The target was an archaeal ArnR1-like winged helix-turn-helix domain-containing protein.

Target sequence: MSLLHSNLSKEGVPPKMDFFLKNLRETLEAINKLIDNNINIVNTKRVRRCNDIKSSNRSKINFIWRSLKFLEEEGILELNGKTNPKTYKIKSKNRIDIDKFISEVER

Starting nanobody, numbered sequentially along the chain: EVQLVESGGGLVQPGRSLTLSCAASGFTFEYATMGWYRQAPGKQRELVAAIAYMKTNYADSVKGRFTISRDNAKNSIYLQMNSLRPEDTALYYCAKIKRRLISSGYLRAIDFWGQGTQVTVSS

Backbone model:
Amino acid sequence: MSLLHSNLSKEGVPPKMDFFLKNLRETLEAINKLIDNNINIVNTKRVRRCNDIKSSNRSKINFIWRSLKFLEEEGILELNGKTNPKTYKIKSKNRIDIDKFISEVER
Amino acid sequence: EVQLVESGGGLVQPGRSLTLSCAASGFTFEYATMGWYRQAPGKQRELVAAIAYMKTNYADSVKGRFTISRDNAKNSIYLQMNSLRPEDTALYYCAKIKRRLISSGYLRAIDFWGQGTQVTVSS
Repeated sequence: MSLLHSNLSKEGVPPKMDFFLKNLRETLEAINKLIDNNINIVNTKRVRRCNDIKSSNRSKINFIWRSLKFLEEEGILELNGKTNPKTYKIKSKNRIDIDKFISEVER
Repeated sequence: EVQLVESGGGLVQPGRSLTLSCAASGFTFEYATMGWYRQAPGKQRELVAAIAYMKTNYADSVKGRFTISRDNAKNSIYLQMNSLRPEDTALYYCAKIKRRLISSGYLRAIDFWGQGTQVTVSS
């Protein structure tokens, strides 16, 4: 049985897939830096600061939010209670091989 | 060429346990989402359990009795089935589940099916 999730780009908009994967990669890079520093909690603010994204850049922040939600659905992240803004536990103890992850997810 | 090879099916008495195995090849296993599906005679194929990187999902009918797990070193997933019931009788399939990020969101669909292994629970 197939499941449909509506938390991603609309069907028939190919350039948004490229933007999503680019931002997913950047979010994973931030997560790997946190893993390197033994930090296991991530939210949009930490990713934004890791990647020097200004708080006024709502488009980039929205992509970060989408990336974190996607990674939670994949099990890389787990929701950390009912915080506002949402925070996530990083479930991987080791760096994520970003190229392999993106390649497999894109299929 | 993706290959999914199930094993471990058989005939067991109600209340007993059985472990299914699925050996996989031809893709990056550790990041793939994998699952067990089952099909009883005359019924549609249904999800039993799925496992992503570290997140598992179960059908309500098997929660607490079945456990899906993965061993990335052996490129394998397992289904530990405890407290088996006659209604668990089915052909059990290993599946590689894909996600497409270019639809109206994303969609989970079956990329590849195994050939299936029969589980029969009977006195």

All structures and outcomes here were computational predictions, untested by experiment.

## Trial 1: positions 31, 53 and 102

The nanobody carrying p.Tyr31Lys, p.Tyr53Met and p.Ile102Tyr came out far behind the starting baseline in the prediction, and could not be placed reliably on the target. In CDR1, Tyr31 had rested against target Ile96, Asp97, Lys100, Phe101 and Glu104. In CDR2, Tyr53 had lain against target Gly75, Ile76 and Ser92, whereas Ile102 in CDR3 had no consistent partner. Losing two packed rings was a plausible cause, though the substitutions were not separated.

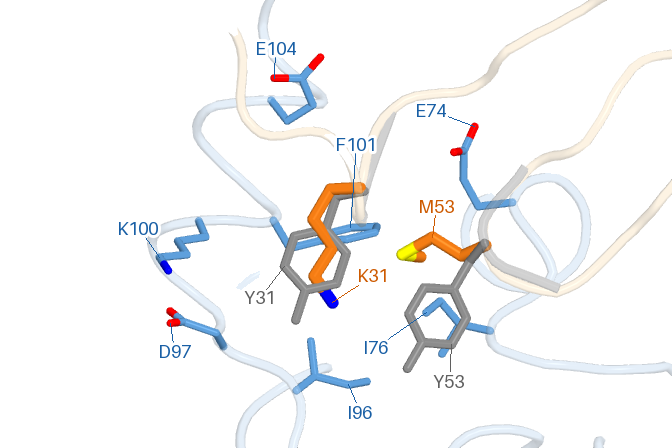
The substitutions p.Tyr31Lys and p.Tyr53Met overlaid on the baseline pose, with old side chains gray, new ones orange and target residues, including Ile76 and Phe101, blue. The close-ups each come from a single predicted structure, whose polar contacts are dashed; some don't hold up in repeat predictions, and the text doesn't count them.

## Trial 2: positions 28, 99 and 100

Predicted affinity decreased with p.Thr28Tyr, p.Arg99Val and p.Arg100Trp, and no dependable binding mode emerged. Binder Thr28 had contacted target Lys100 and Glu104, while binder Arg100 had only grazed target Arg107. In CDR3, Arg99 had leaned on target Phe70 and formed salt bridges with target Glu73 and Glu74. Valine offered neither that reach nor that charge, which may have contributed.

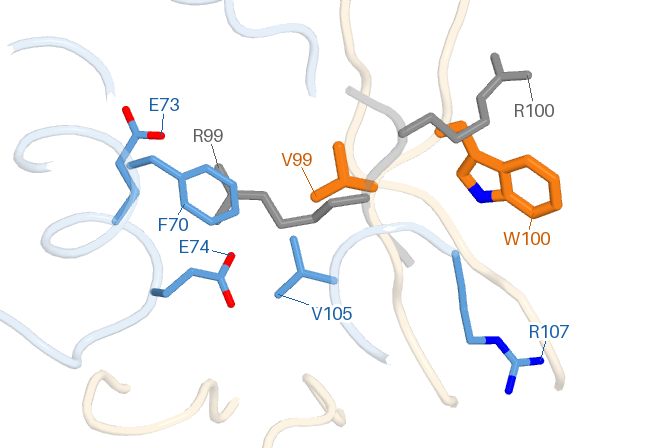
The substitutions p.Arg99Val and p.Arg100Trp overlaid on the baseline pose, with target Phe70, Glu73, Glu74 and Arg107.

## Trial 3: positions 33, 106 and 108

With p.Thr33Val, p.Tyr106Phe and p.Arg108Tyr, the modelled interface improved greatly, and all three entered the baseline. In CDR3, Phe106 settled against target Phe70, whereas tyrosine had only brushed target Glu73. Binder Tyr108, replacing an unengaged arginine, touched target Met1 and hydrogen-bonded to target Glu74. Binder position 33 remained peripheral.

The nanobody also shifted: its Met54 gained a backbone hydrogen bond with target Glu74, its Leu47 reached target Leu3, and its Arg99 lost the salt bridge to target Glu73. Added aromatic packing and hydrogen bonding probably outweighed that loss.

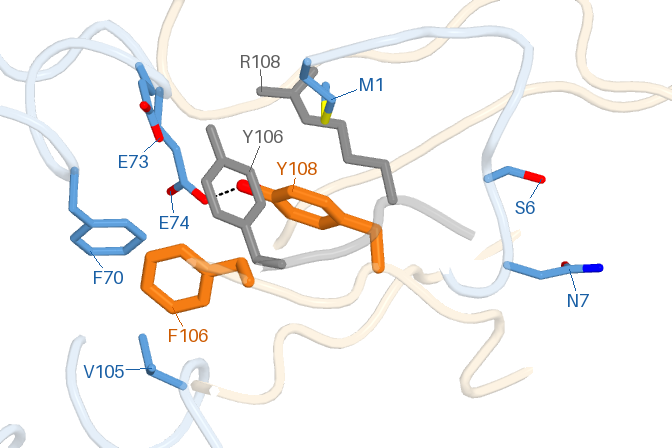
The substitutions p.Tyr106Phe and p.Arg108Tyr, with target Met1, Phe70, Glu73 and Glu74.

## Trial 4: position 108

The substitution p.Tyr108Ser was predicted to be very harmful. Serine hydrogen-bonded to the backbone of target Leu3 and touched target Leu4, but gave up tyrosine's contacts with target Met1 and Glu74. Its hydroxyl apparently sat on too short a side chain to reach the glutamate.

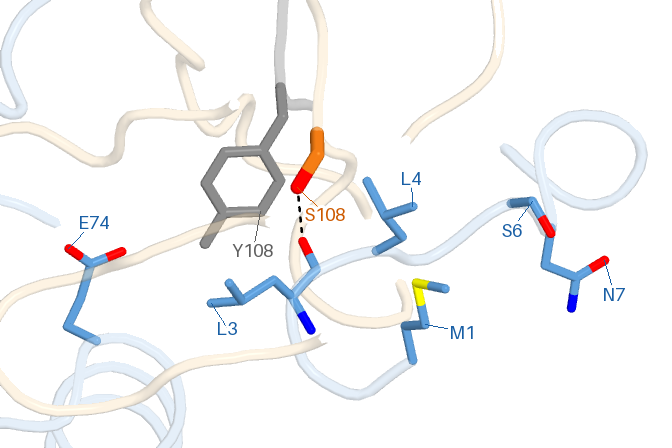
The substitution p.Tyr108Ser, with target Met1, Leu3, Leu4 and Glu74.

## Trial 5: position 31

After p.Tyr31Glu, the modelled interface deteriorated sharply, leaving the nanobody's placement uncertain. Glutamate removed a broad ring from the patch around target Phe101 and would have brought negative charge near target Asp97 and Glu104. Lost packing was the likely problem, perhaps compounded by repulsion.

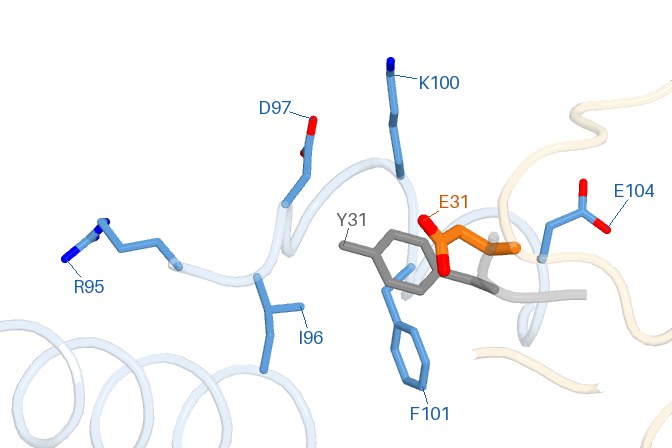
The substitution p.Tyr31Glu, with target Asp97, Lys100, Phe101 and Glu104.

## Trial 6: positions 31 and 99

Together, p.Tyr31Pro and p.Arg99Lys came out far behind in the prediction. Proline still touched target Lys100, Phe101 and Glu104, but lost target Ile96 and the hydrogen bond to the backbone of target Asp97. Lysine preserved the salt bridge with target Glu74, yet lacked arginine's contacts with target Val105 and the backbone of target Glu104. Either partial replacement could have been responsible.

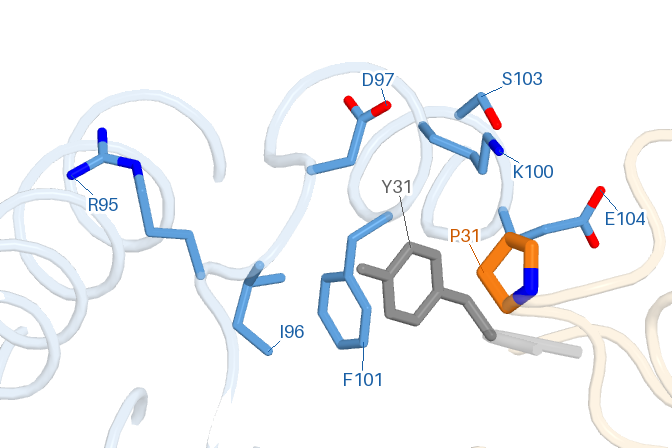
The substitution p.Tyr31Pro, with target Ile96, Asp97, Lys100, Phe101 and Glu104.

## Trial 7: position 53

Predicted affinity decreased steeply with p.Tyr53His. Histidine retained only the contact with target Ile76. Tyrosine had also covered target Gly75, hydrogen-bonded to target Ser92 and paired its backbone with that of target Glu74. The smaller, more polar ring seemed unable to hold CDR2 along this stretch.

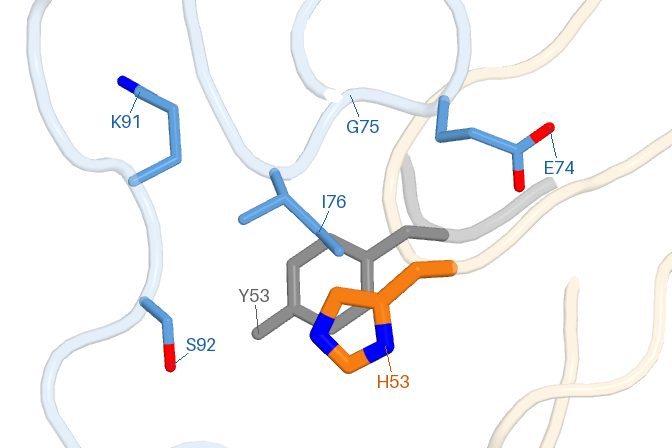
The substitution p.Tyr53His, with target Glu74, Gly75, Ile76 and Ser92.

## Trial 8: positions 32 and 104

The pair p.Ala32Gly and p.Ser104Arg came out ahead in the prediction and was carried forward. Glycine, like alanine, only skimmed target Glu104. Serine had faintly touched target Lys10, and arginine found no stable partner. The pose moved, bringing binder Phe27 onto target Glu104 while contacts with target Ile96 and Leu3 disappeared. The benefit may have been indirect, since neither new residue's contacts explained it.

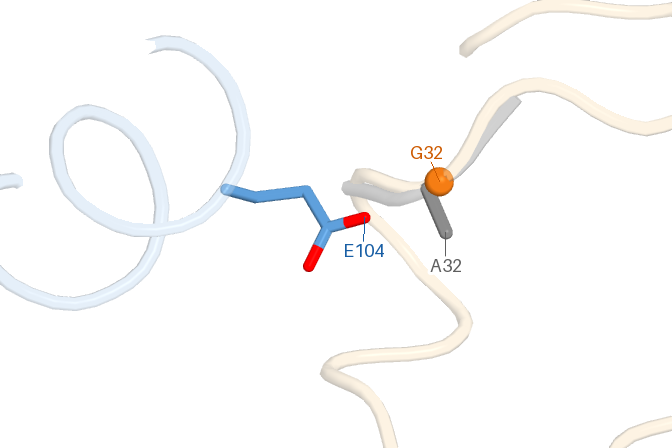
The substitution p.Ala32Gly, with target Glu104.

## Trial 9: positions 27, 52 and 108

Combining p.Phe27Arg, p.Ala52Arg and p.Tyr108Ile was predicted to be severely harmful, and gave no trustworthy pose. Binder Phe27 had rested on target Glu104, while binder Ala52 and Tyr108 had both engaged target Glu74. Isoleucine's side chain could not supply tyrosine's hydrogen bond, and arginine may have crowded the space alanine occupied, but individual effects were unresolved.

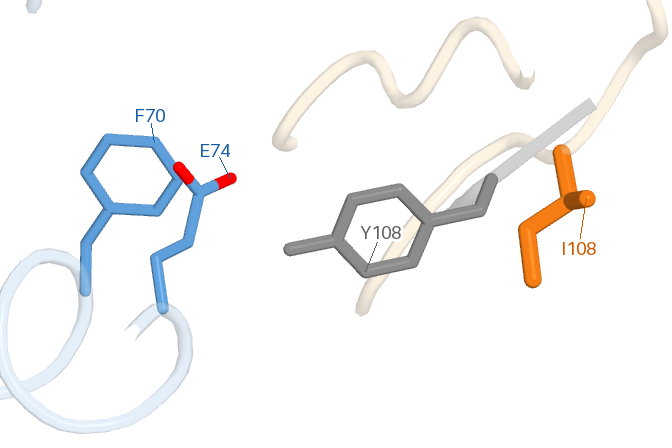
The substitution p.Tyr108Ile overlaid on the baseline pose, with target Phe70 and Glu74.

## Trial 10: positions 32, 54 and 106

Predicted affinity was essentially unchanged by p.Gly32Ser, p.Met54Asn and p.Phe106Trp, so the baseline stayed. Tryptophan kept phenylalanine's contacts with target Phe20, Phe70 and Val105 and added target Met17, suggesting that this hydrophobic patch accepted either ring. Asparagine maintained the backbone pairing with target Glu74, trading contact with target Lys91 for a hydrogen bond to the backbone of target Gly75. Binder position 32 remained marginal.

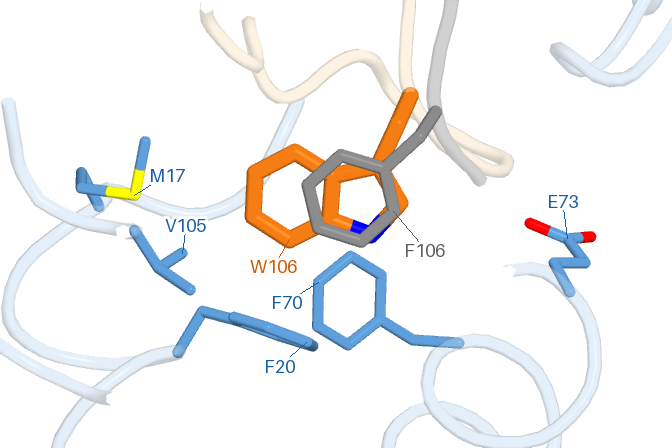
The substitution p.Phe106Trp, with target Met17, Phe20, Phe70 and Val105.

## Trial 11: position 28

With p.Thr28Lys in CDR1, the modelled interface deteriorated greatly. Lysine kept threonine's contact with target Lys100 and added packing and a backbone hydrogen bond with target Glu104 as the pose shifted. These gains did not explain the outcome, and showed that a design could add contacts yet fare worse.

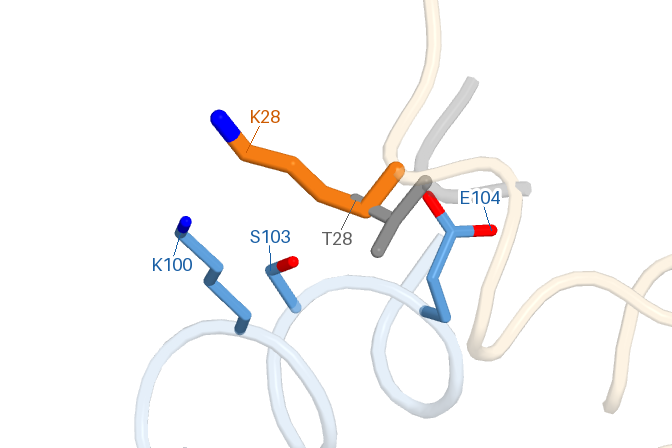
The substitution p.Thr28Lys, with target Lys100, Ser103 and Glu104.

## Trial 12: position 31

The p.Tyr31Arg variant fell far behind in the prediction, with no reliable placement. Tyrosine had hydrogen-bonded to the backbone of target Asp97 and lain against target Lys100, Phe101 and Glu104. Since both charges had now fared badly here, the site probably depended on tyrosine's flat ring and hydroxyl.

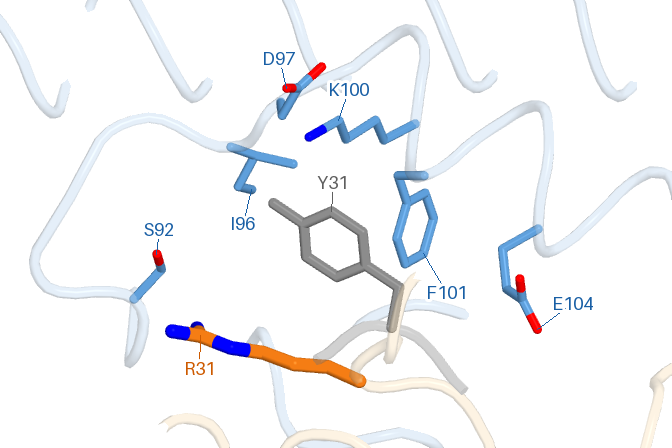
The substitution p.Tyr31Arg overlaid on the baseline pose, with target Asp97, Lys100, Phe101 and Glu104.

## Trial 13: position 52

In CDR2, p.Ala52Lys was predicted to be harmful. Lysine touched target Glu74, as alanine had, and added a hydrogen bond to the backbone of target Glu73, but formed no salt bridge. The contacts gave no clear cause, although a long, charged side chain may have been costly to accommodate.

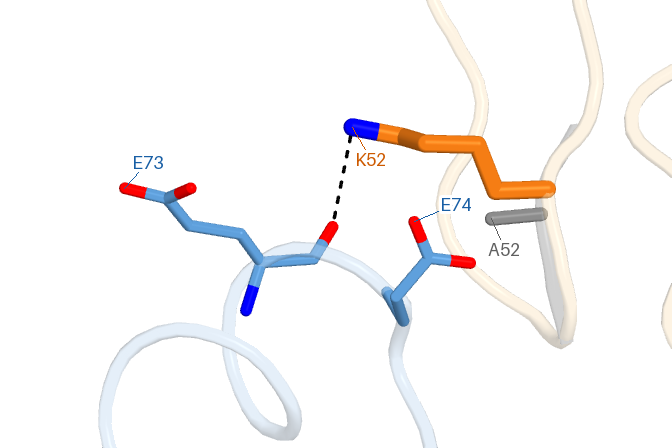
The substitution p.Ala52Lys, with target Glu73 and Glu74.

## Trial 14: position 108

A large decrease in predicted affinity followed p.Tyr108Thr. Threonine lost the hydrogen bond to target Glu74 and found no lasting alternative. As the nanobody moved, its Arg99 regained the salt bridge with target Glu73, but its Met54 lost the backbone pairing with target Glu74. Like serine, threonine appeared too short.

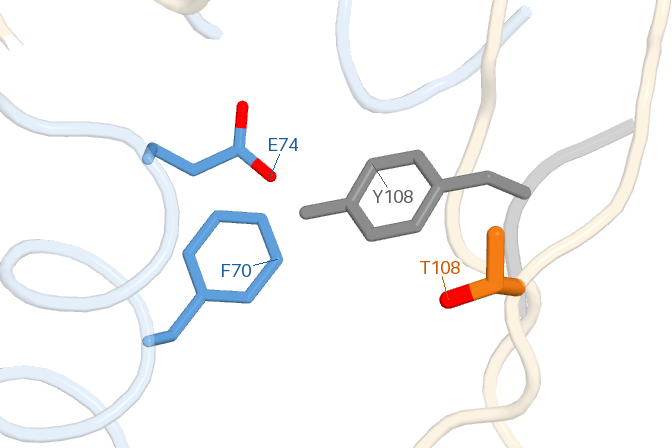
The substitution p.Tyr108Thr, with target Phe70 and Glu74.

## Trial 15: position 108

The substitution p.Tyr108Phe was predicted to be highly harmful. Removing just the hydroxyl abolished the hydrogen bond to target Glu74 and left the ring without a consistent partner. Binder Phe106 also lost contact with target Val105. Alongside the serine and threonine results, this suggested that the position needed both a hydroxyl and a ring to hold it within reach.

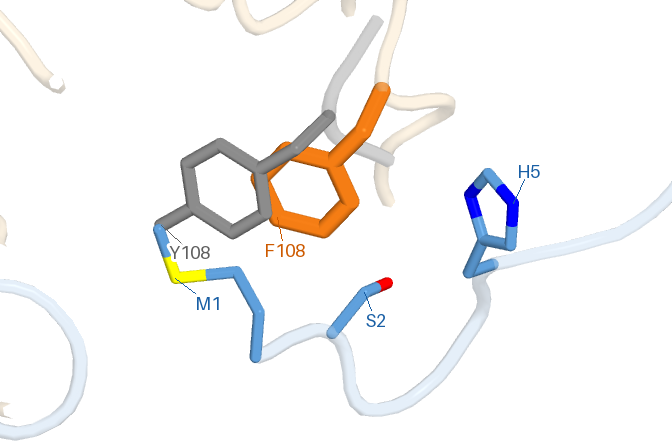
The substitution p.Tyr108Phe, with the old binder overlaid on the new pose beside target Met1, Ser2 and His5.

## Trial 16: position 97

The modelled interface improved with p.Ile97Phe, which joined the baseline. Neither side chain at this CDR3 position consistently touched the target. Elsewhere, the backbones of binder Gly26 and Ser103 gained hydrogen bonds to target Arg107 and Arg66, respectively. Phenylalanine may have adjusted the loops through packing within the nanobody.

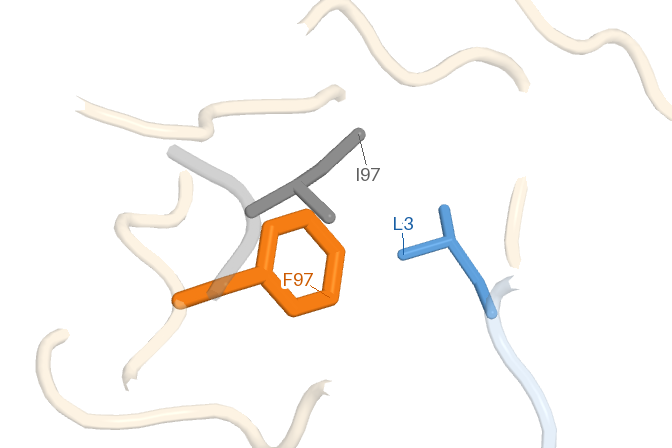
The substitution p.Ile97Phe, with target Leu3.

## The resulting design

The trial 16 design was the best overall, far ahead of the start in the prediction and with a confidently modelled interface. It carried p.Ala32Gly, p.Thr33Val, p.Ile97Phe, p.Ser104Arg, p.Tyr106Phe and p.Arg108Tyr.

Final sequence: EVQLVESGGGLVQPGRSLTLSCAASGFTFEYGVMGWYRQAPGKQRELVAAIAYMKTNYADSVKGRFTISRDNAKNSIYLQMNSLRPEDTALYYCAKFKRRLISRGFLYAIDFWGQGTQVTVSS

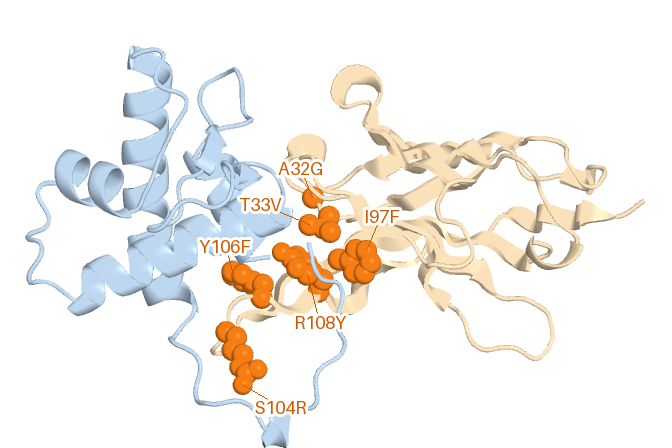
The whole final complex, with the target pale blue, the binder pale orange and side chains differing from the start as orange spheres.

The predictions favored three binder tyrosines that combined packing with hydrogen bonding: Tyr31 at target Asp97 and Phe101, Tyr53 at target Ile76 and Ser92, and Tyr108 at target Glu74. That glutamate was a hub, also pairing with the CDR2 backbone and forming a salt bridge with binder Arg99.

The better designs placed phenylalanine or tryptophan at binder position 106, against target Phe20, Phe70 and Val105, though neither was tested alone. Binder Phe97 was favored, apparently indirectly, and binder Gly32 and Arg104 were supported only as a pair.

The predictions argued against replacing any of the three tyrosines, even with histidine at 53 or phenylalanine at 108. They also favored keeping binder Thr28 and Ala52 small and avoiding lysine at either position, despite the acidic target residues nearby.